# A minibinder on the loops of a glycosidase

The surface covered by this binder belongs to a glycosidase from Gammaproteobacteria, and the sequence shown may be a single domain of the enzyme. The site consists mostly of loops, with a few residues from neighbouring strands. It presents tryptophan, phenylalanine and methionine side chains interspersed with polar and charged ones.

Target sequence: MKTKVLATLILAATLAGCAGNPANDTAAASAVSNSPVASCNLPDVAGSGPVRPPMYVTGTFSDGQWMHQEHRRMSYKGDGIYQVIMNNEAGPVNFQFASMGWKPQFTVSGRQLTVGQEGKLIRGGFMKDTRINFTDSGRYVWGFQVDAEGKPKLAAIAQCAE

The starting design is a helical minibinder of 89 residues: QYFYESIIREFFFQLKAAGFTEAKEELYAIMDESEDEDEAIKMYKILKLMRRLQKQEGLSEKFKKELAKRFKRIKEMYERAKKEEEEEQ

The predicted pose of the binder on its target:
């Protein structure tokens, strides 16, 4: 039993001597990802944001390998967030976020992303792809965020409720 | 839209499979250049690389056919990109 009561200073734990709060966070706490980057309900905003050229999700899609397709063109959502919602099948995909000229192109640090979890986004390069596996086919939001200068920060992909 | 990246990836693997190490590394360098490099400039450099390869002795007929096919596709993309730049002025 490790009751680090002093460790509750930062966590909103009550010091009521193990009473009151049900501490039932034994669920896999991987991602209570509430990332706005992967929110399916963000409205469009005016303007194109800090990333000037149109950006796309491009990769190993069955309807077009490494193409810049209109249905994978991303929309600016404000706060440096870019998204596209599209259907994709279960299985692995290798991808990048990229403009038609590949300037810029972005990859996830570590070259792998898990659905429902944020990844650190960095500038990419030729053959520097991100791998992701989709357990289920369905409707997904594909999102990334940059800072005010267009420097990559985060990416996340999540399934959207219908 | 055309499969620019897919065409270049196929060319890269063709060079690797054929053992053309120097050409493969040159293609990688062209594609991995800074974000400041214009896409049309990259296409032009790739076309120049392909023209040099066409002059090499000992190329298999299969390799020659695939090289010519990729050259034509990339040249069409290059010319389209130049035309689009002119129309946006």
């Amino acid at each position: 039993m490790k009751t680090k009561v002093l460790a509750t200073l930062i966590l909103a734990a009550t010091l009521a001597g193990c009473a009151g709060n049900p501490a039932n966070d034994t669920a896999a706490a991987s991602a209570v990802s509430n990332s706005p980057v992967a929110s399916c309900n963000l409205p469009d905003v005016a303007g194109s944001g800090p990333v000037r050229p149109p950006m796309y999700v491009t990769g190993t899609f069955s309807d077009g390998q490494w193409m810049h397709q209109e249905h994978r063109r991303m929309s600016y959502k404000g706060d440096g967030i870019y998204q596209v919602i599209m259907n994709n099948e279960a299985g692995p995909v290798n991808f990048q976020f990229a403009s038609m000229g590949w300037k810029p192109q972005f990859t996830v640090s570590g070259r792998q992303l898990t659905v429902g979890q944020e990844g650190k986004l960095i500038r990419g390069g030729f053959m520097k792809d991100t791998r992701i596996n989709f357990t289920d086919s369905g409707r997904y939001v594909w999102g990334f965020q940059v800072d005010a200068e267009g420097k990559p920060k985060l990416a996340a992909i999540a399934q959207c409720a219908e | 839209q055309y499969f620019y990246e897919s065409i270049i990836r196929e060319f890269f693997f063709q060079l690797k499979a054929a053992g053309f190490t120097e050409a493969k590394e040159e293609l990688y360098a062209i594609m991995d250049e800074s974000e400041d490099e214009d896409e049309a400039i990259k296409m032009y450099k790739i076309l120049k690389l392909m023209r040099r390869l066409q002059k090499q002795e000992g190329l298999s007929e299969k390799f020659k056919k695939e090289l010519a096919k990729r050259f034509k596709r990339i040249k069409e993309m290059y010319e389209r990109a130049k035309k689009e730049e002119e129309e946006e002025q």

All structures and binding outcomes here are computed estimates, and none has been measured. Each round makes one or more changes to the binder and compares the variant with the parent sequence, meaning the best design up to that point.

## Round 1: S6P

S6, in the binder's first helix, only grazes the target's Q65 and W66. With proline in its place, predicted binding is stronger, and the change is kept.

P6 rests against W66, and the binder's Y2 gains a contact with the target's G101. Proline is often tolerated near the start of a helix, and its ring probably offers tryptophan a better nonpolar surface than serine does.

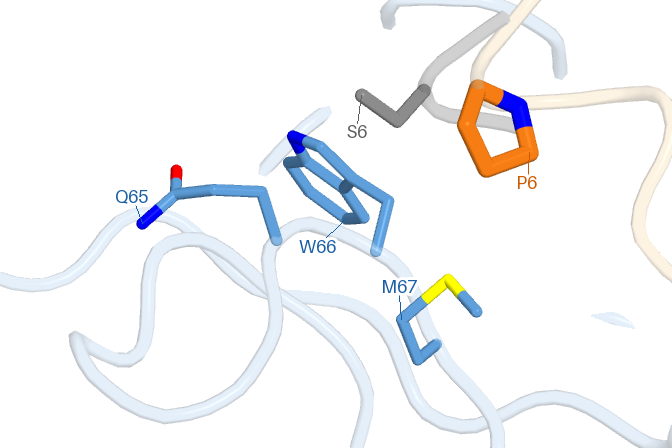
S6P near the target's Q65, W66 and M67, with the old side chain in gray, the new one in orange and target residues in blue. The close-ups each come from a single predicted structure, whose polar contacts are dashed; some don't hold up in repeat predictions, and the text doesn't count them.

## Round 2: E35L/E39D/K62R

The binder's loop residue E35 lies against the target's K103 and R123, forming a backbone hydrogen bond with the first and a salt bridge with the second. E39 in helix 3 and K62 in helix 4 have no lasting target contacts. The variant comes out ahead in the prediction, and all three changes enter the parent sequence.

L35 gives up the salt bridge but retains the hydrogen bond and the packing against R123. D39 forms a salt bridge with K103, while R62 stays off the interface. The new charge pair may help, although the individual effects cannot be separated.

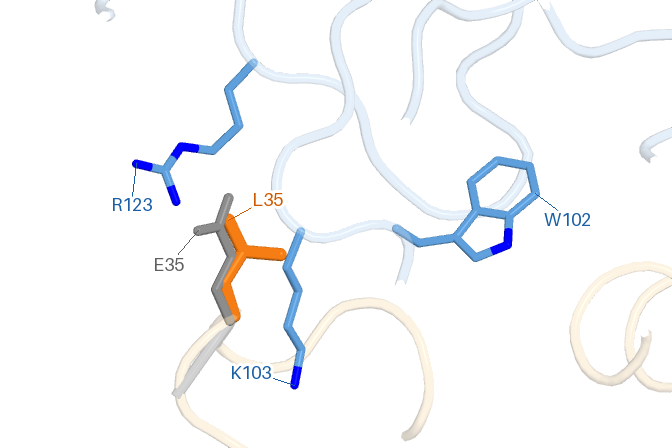
E35L with the target's W102, K103 and R123.

## Round 3: E5D

E5, in helix 1, lies against the target's aromatic residues W102 and F126. Shortening it to aspartate is disfavored by the calculation, so glutamate stays.

D5 loses F126 and only brushes W102. Because the charge is unchanged, the likely cause is reach: the extra methylene of glutamate supplies packing surface that aspartate lacks.

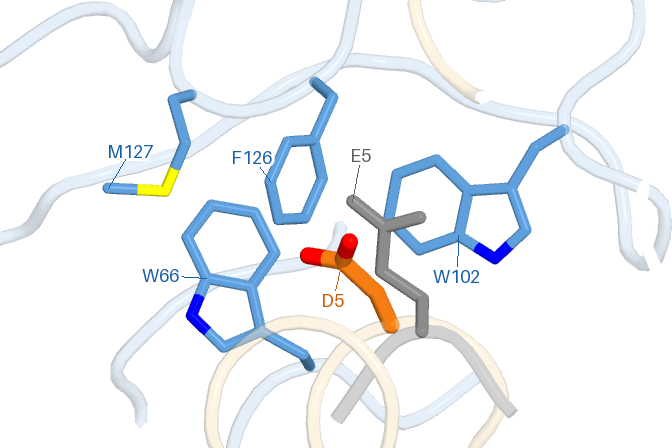
E5D with the target's W66, W102, F126 and M127.

## Round 4: F3S/E5R

F3, in the binder's N-terminal loop, leans on the target's M67, while E5 touches W102 and F126. The modelled interaction gets weaker, and neither change is kept.

S3 makes no stable contact, and R5 touches W102 alone. The binder's D32 trades its salt bridge to K128 for contacts with G125 and F126, including a hydrogen bond to the F126 backbone. The binder's L35 and D39 also let go of the target's R123 and K103. These scattered losses may explain the result, but either change could be behind them.

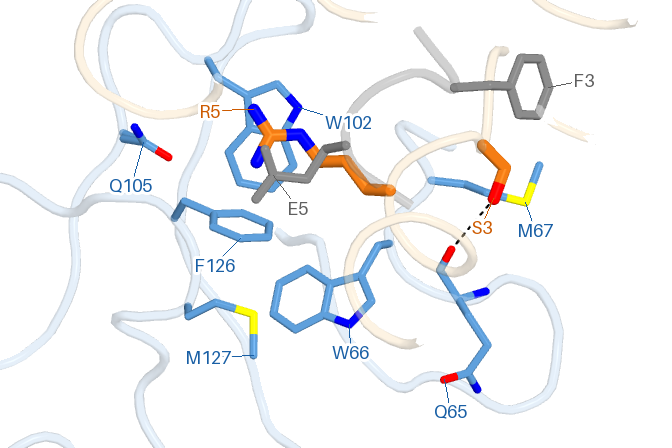
F3S/E5R with the target's Q65, W66, M67, W102, Q105, F126 and M127.

## Round 5: R9Y

R9, in helix 1, runs along the target's W66, F126 and M127 and forms a salt bridge with D129. Predicted binding is much weaker with tyrosine, and the parent sequence stands.

The variant cannot be placed reliably on the target, so its contacts are unknown. Arginine combines a flexible hydrocarbon stem with a positive tip. A rigid, neutral ring cannot supply the charge pair and probably fits the space less well.

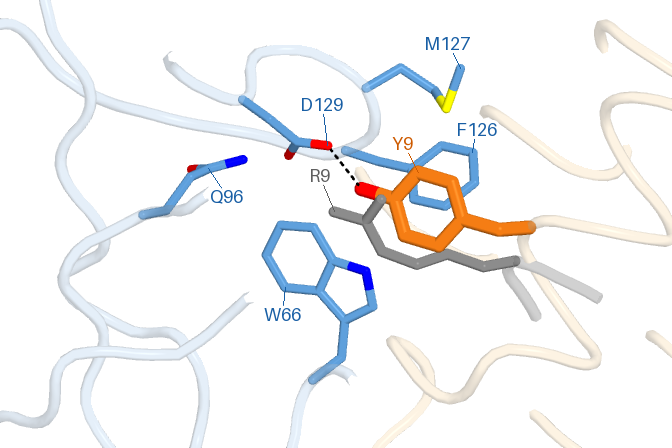
R9Y with the target's W66, Q96, F126, M127 and D129.

## Round 6: Q1A/F12L/Y28K

The binder's Q1 makes only glancing contact with the target's M100. F12 in helix 1 packs against F126 and M127, and Y28 in helix 2 also meets F126. This combination falls far behind in the prediction and is dropped.

No dependable bound arrangement emerges. Removing two aromatic rings from around F126 is a plausible cause, though no single change can be blamed.

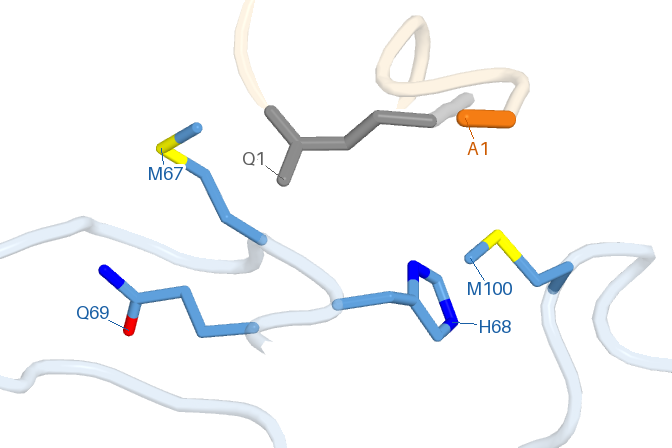
Q1A with the target's M67, H68, Q69 and M100.

## Round 7: Y28F/M31E

Y28 and M31, about a turn apart on helix 2, both press against the target's F126. The calculation strongly disfavors the pair of changes, and both are discarded.

The position of the binder becomes uncertain. Y28F removes only a hydroxyl, whereas M31E brings a charge to a nonpolar contact. Chemistry makes the latter the likelier culprit, but this round does not isolate it.

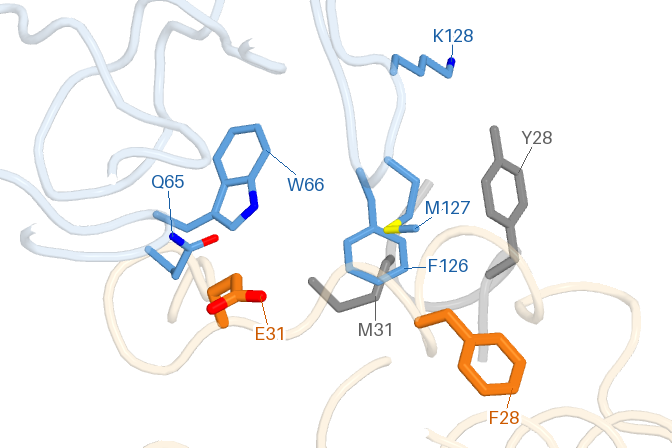
Y28F/M31E, laid onto the parent's pose, with the target's Q65, W66, F126, M127 and K128.

## Round 8: D32G

D32, on helix 2, forms a salt bridge with the target's K128. With glycine here the modelled interaction gets much weaker, so aspartate is retained.

G32 has no persistent contact, and the binder shifts on the target. The target's K103 loses both its backbone hydrogen bond with the binder's E37 and its salt bridge with D39. The D32–K128 pair may hold this side of the binder in position, and glycine may also loosen the helix.

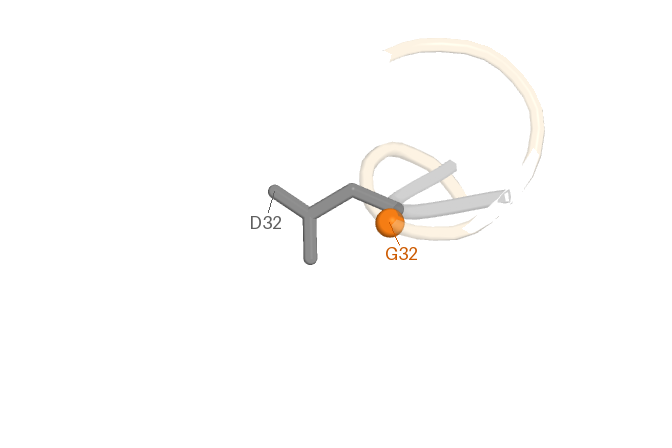
D32G, with the old binder laid onto the new pose and no target residue close enough to be drawn.

## Round 9: R9H/E37R

R9 spans the target's W66, F126 and M127 and pairs with D129, while the binder's loop residue E37 has a backbone hydrogen bond with K103. The variant comes out far behind in the prediction and is set aside.

There is no trustworthy model of its contacts. Histidine is shorter than arginine and mostly neutral, making it a poor partner for D129. R37 could also be repelled by K103, so both changes may contribute.

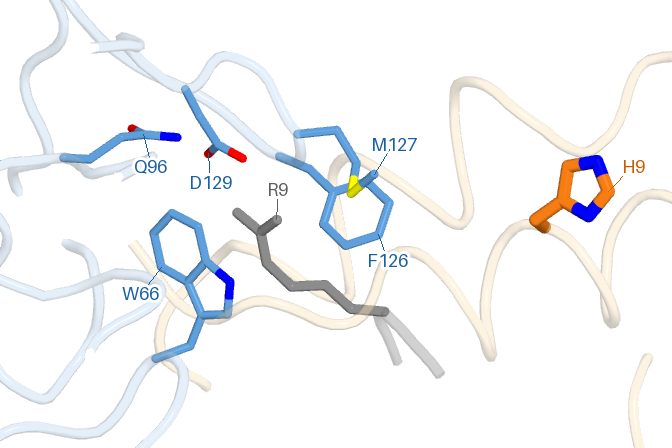
R9H, laid onto the parent's pose, with the target's W66, Q96, F126, M127 and D129.

## Round 10: M31R

M31, on helix 2, sits against the ring of the target's F126. Arginine at this position makes predicted binding far weaker, and methionine remains.

The complex is no longer modelled with confidence, and here a single change is responsible. Together with round 7, this suggests that a charge of either sign is unwelcome on this side of F126.

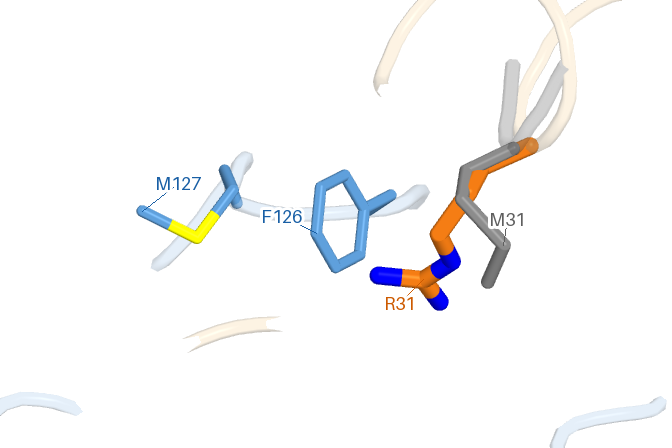
M31R, laid onto the parent's pose, with the target's F126 and M127.

## Round 11: E5M

The binder's E5 holds a carboxylate close to the target's W102 and F126. Methionine is favored by the calculation and joins the parent sequence.

M5 touches the same two rings, while the binder's R9 no longer packs against F126. The gain probably reflects better chemistry at existing contacts. Methionine has the reach that aspartate lacks, and unlike glutamate or arginine it brings no charge to an aromatic surface.

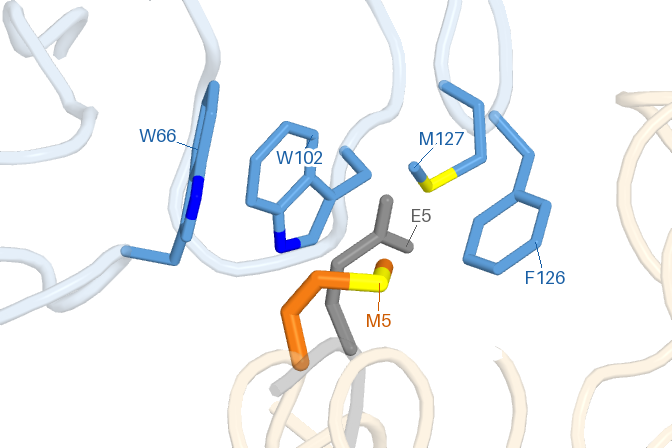
E5M with the target's W66, W102, F126 and M127.

## Round 12: F3L/R9E/D32E

In the parent sequence, F3 now just skims the target's M100 and W102. R9 lies along W66 and M127 and pairs with D129, and D32 pairs with K128. The modelled interaction weakens sharply, and none of these changes is carried forward.

No reliable placement is found. Charge reversal is the obvious suspect, since E9 would face the negative D129. The longer E32 might also misalign the K128 salt bridge, but the effects are not separable.

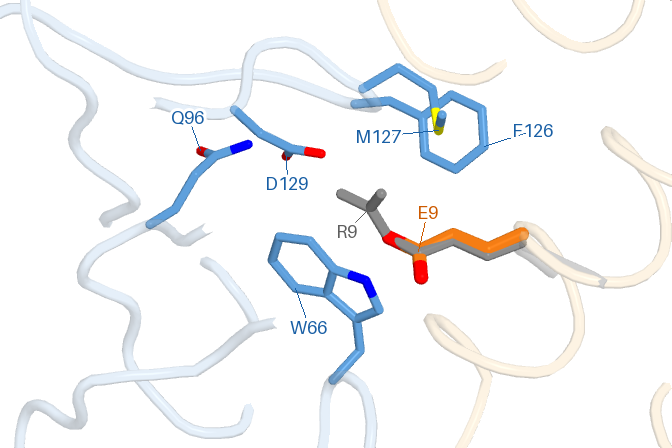
R9E, laid onto the parent's pose, with the target's W66, Q96, F126, M127 and D129.

## Round 13: F12V/M31Y

F12 on helix 1 covers the target's F126 and M127, and M31 meets F126 from helix 2. The pair is heavily disfavored by the calculation, leaving the parent sequence unchanged.

The binder finds no convincing position. Valine could leave a gap and tyrosine could crowd F126, so nonpolar character alone may not be enough without the matching shape.

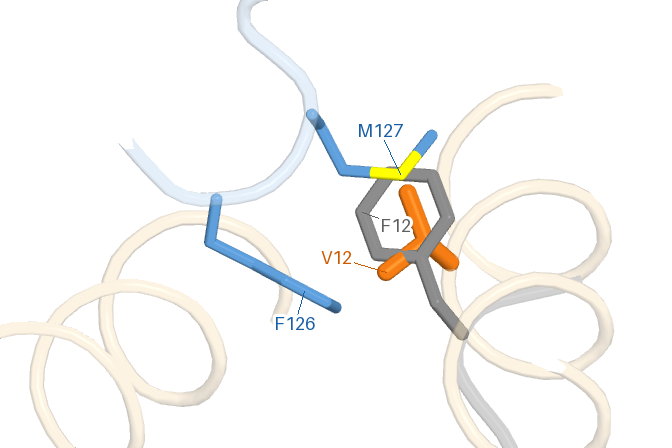
F12V with the target's F126 and M127.

## Round 14: R9W/L35Y

R9 contacts the target's W66, M127 and D129, and the binder's L35 rests on R123. With aromatic residues at both positions, predicted binding is much weaker, and the variant is dropped.

Its contacts cannot be read with confidence. Tryptophan, like tyrosine in round 5, offers a broad surface but no charge for D129. That could account for the loss, leaving the effect of L35Y unknown.

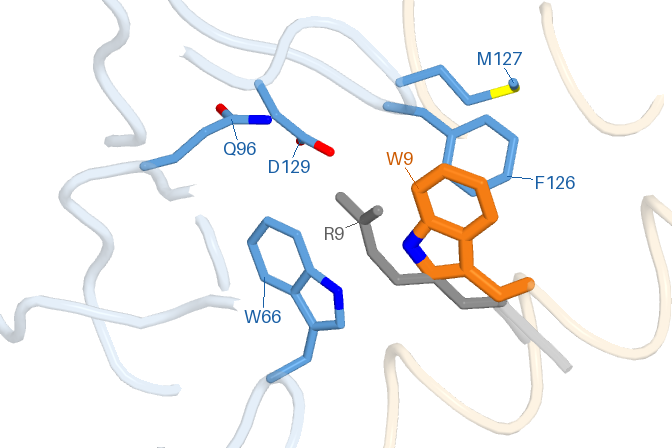
R9W with the target's W66, Q96, F126, M127 and D129.

## Round 15: Y4H/D32Q

Y4, in the N-terminal loop, has only slight contact with the target's M67, while D32 forms the salt bridge with K128. The prediction puts this variant far behind, and it is not kept.

The bound arrangement is unresolved. Glutamine can form hydrogen bonds but has no charge to pair with lysine. This fits the loss seen with D32G, although Y4H may play a part.

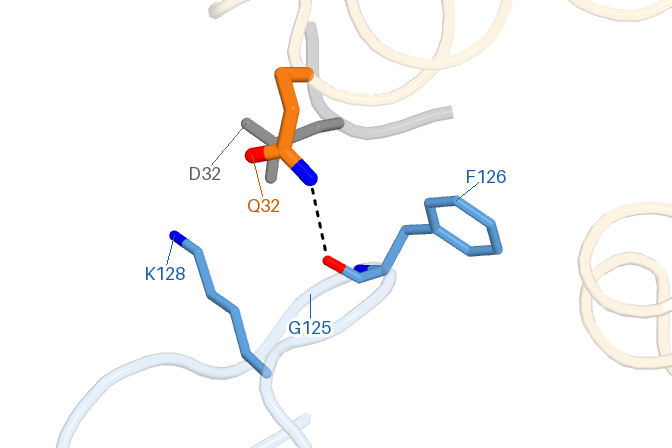
D32Q with the target's G125, F126 and K128.

## Round 16: Y4M/R9E/L35V

Y4 grazes the target's M67, R9 packs along W66 and M127 while pairing with D129, and L35 touches R123. The modelled interaction gets far weaker, so the parent sequence is retained.

Again the binder has no well-defined place on the target. This variant shares only R9E with round 12, which points toward repulsion from D129 without clearing the other two changes.

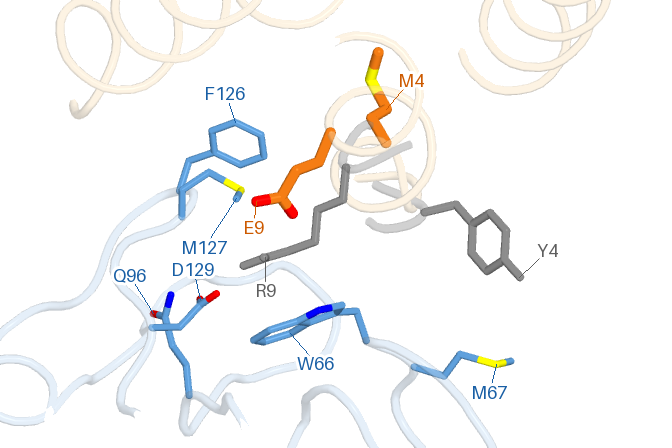
Y4M/R9E, laid onto the parent's pose, with the target's W66, M67, Q96, F126, M127 and D129.

## Round 17: F3L/F12Y

The binder's F3 lightly touches the target's M100 and W102, and F12 packs against F126 and M127. This variant comes out ahead in the prediction, and both changes are kept.

L3 has no regular target contact, while Y12 preserves the packing against F126 and M127. Tyrosine retains the ring that leucine and valine lacked in earlier rounds. The contacts do not explain the gain, however, and neither change can take the credit alone.

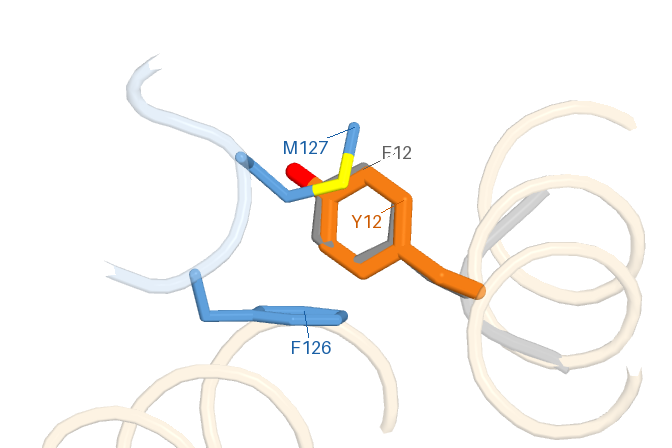
F12Y with the target's F126 and M127.

## The final design

The best design is the round 17 variant, which carries F3L/E5M/S6P/F12Y/E35L/E39D/K62R. Its predicted binding is much stronger than that of the starting design, and its interface is modelled with confidence.

Final sequence: QYLYMPIIREFYFQLKAAGFTEAKEELYAIMDESLDEDDAIKMYKILKLMRRLQKQEGLSERFKKELAKRFKRIKEMYERAKKEEEEEQ

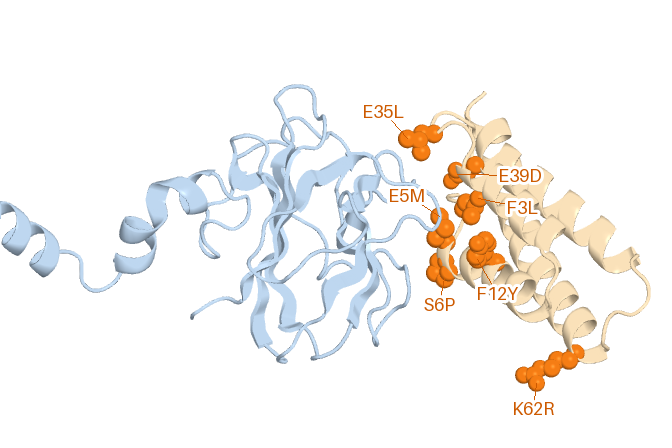
The final complex, with the target in pale blue, the binder in pale orange and side chains that differ from the start as orange spheres.

## What this target wants from a binder

The predictions favor a close nonpolar enclosure around the target's F126 and M127. The binder's M5, I8, Y12, Y28 and M31 surround F126, while Y12, F13, Y28 and the stem of R9 cover M127. Position 5 does best with a long, uncharged side chain that also reaches the target's W102. Methionine is preferred at 31, and aromatic rings appear to suit 12 and 28, although those two positions were only changed in combination with others. Nearby, proline at binder position 6 is favored against W66, and the binder's Y2 lies on M100 and G101.

The calculation also favors keeping two salt bridges, from binder R9 to target D129 and from binder D32 to target K128. Every variant that replaces either binder residue falls far behind. The binder's E37 adds a backbone hydrogen bond with K103, whereas L35 and D39 are not among the steady contacts of the final model.

The changes to avoid, according to the predictions, are removing or reversing the charge at binder position 9, losing the aspartate at 32, shortening the side chain at 5 and placing a charge at 31.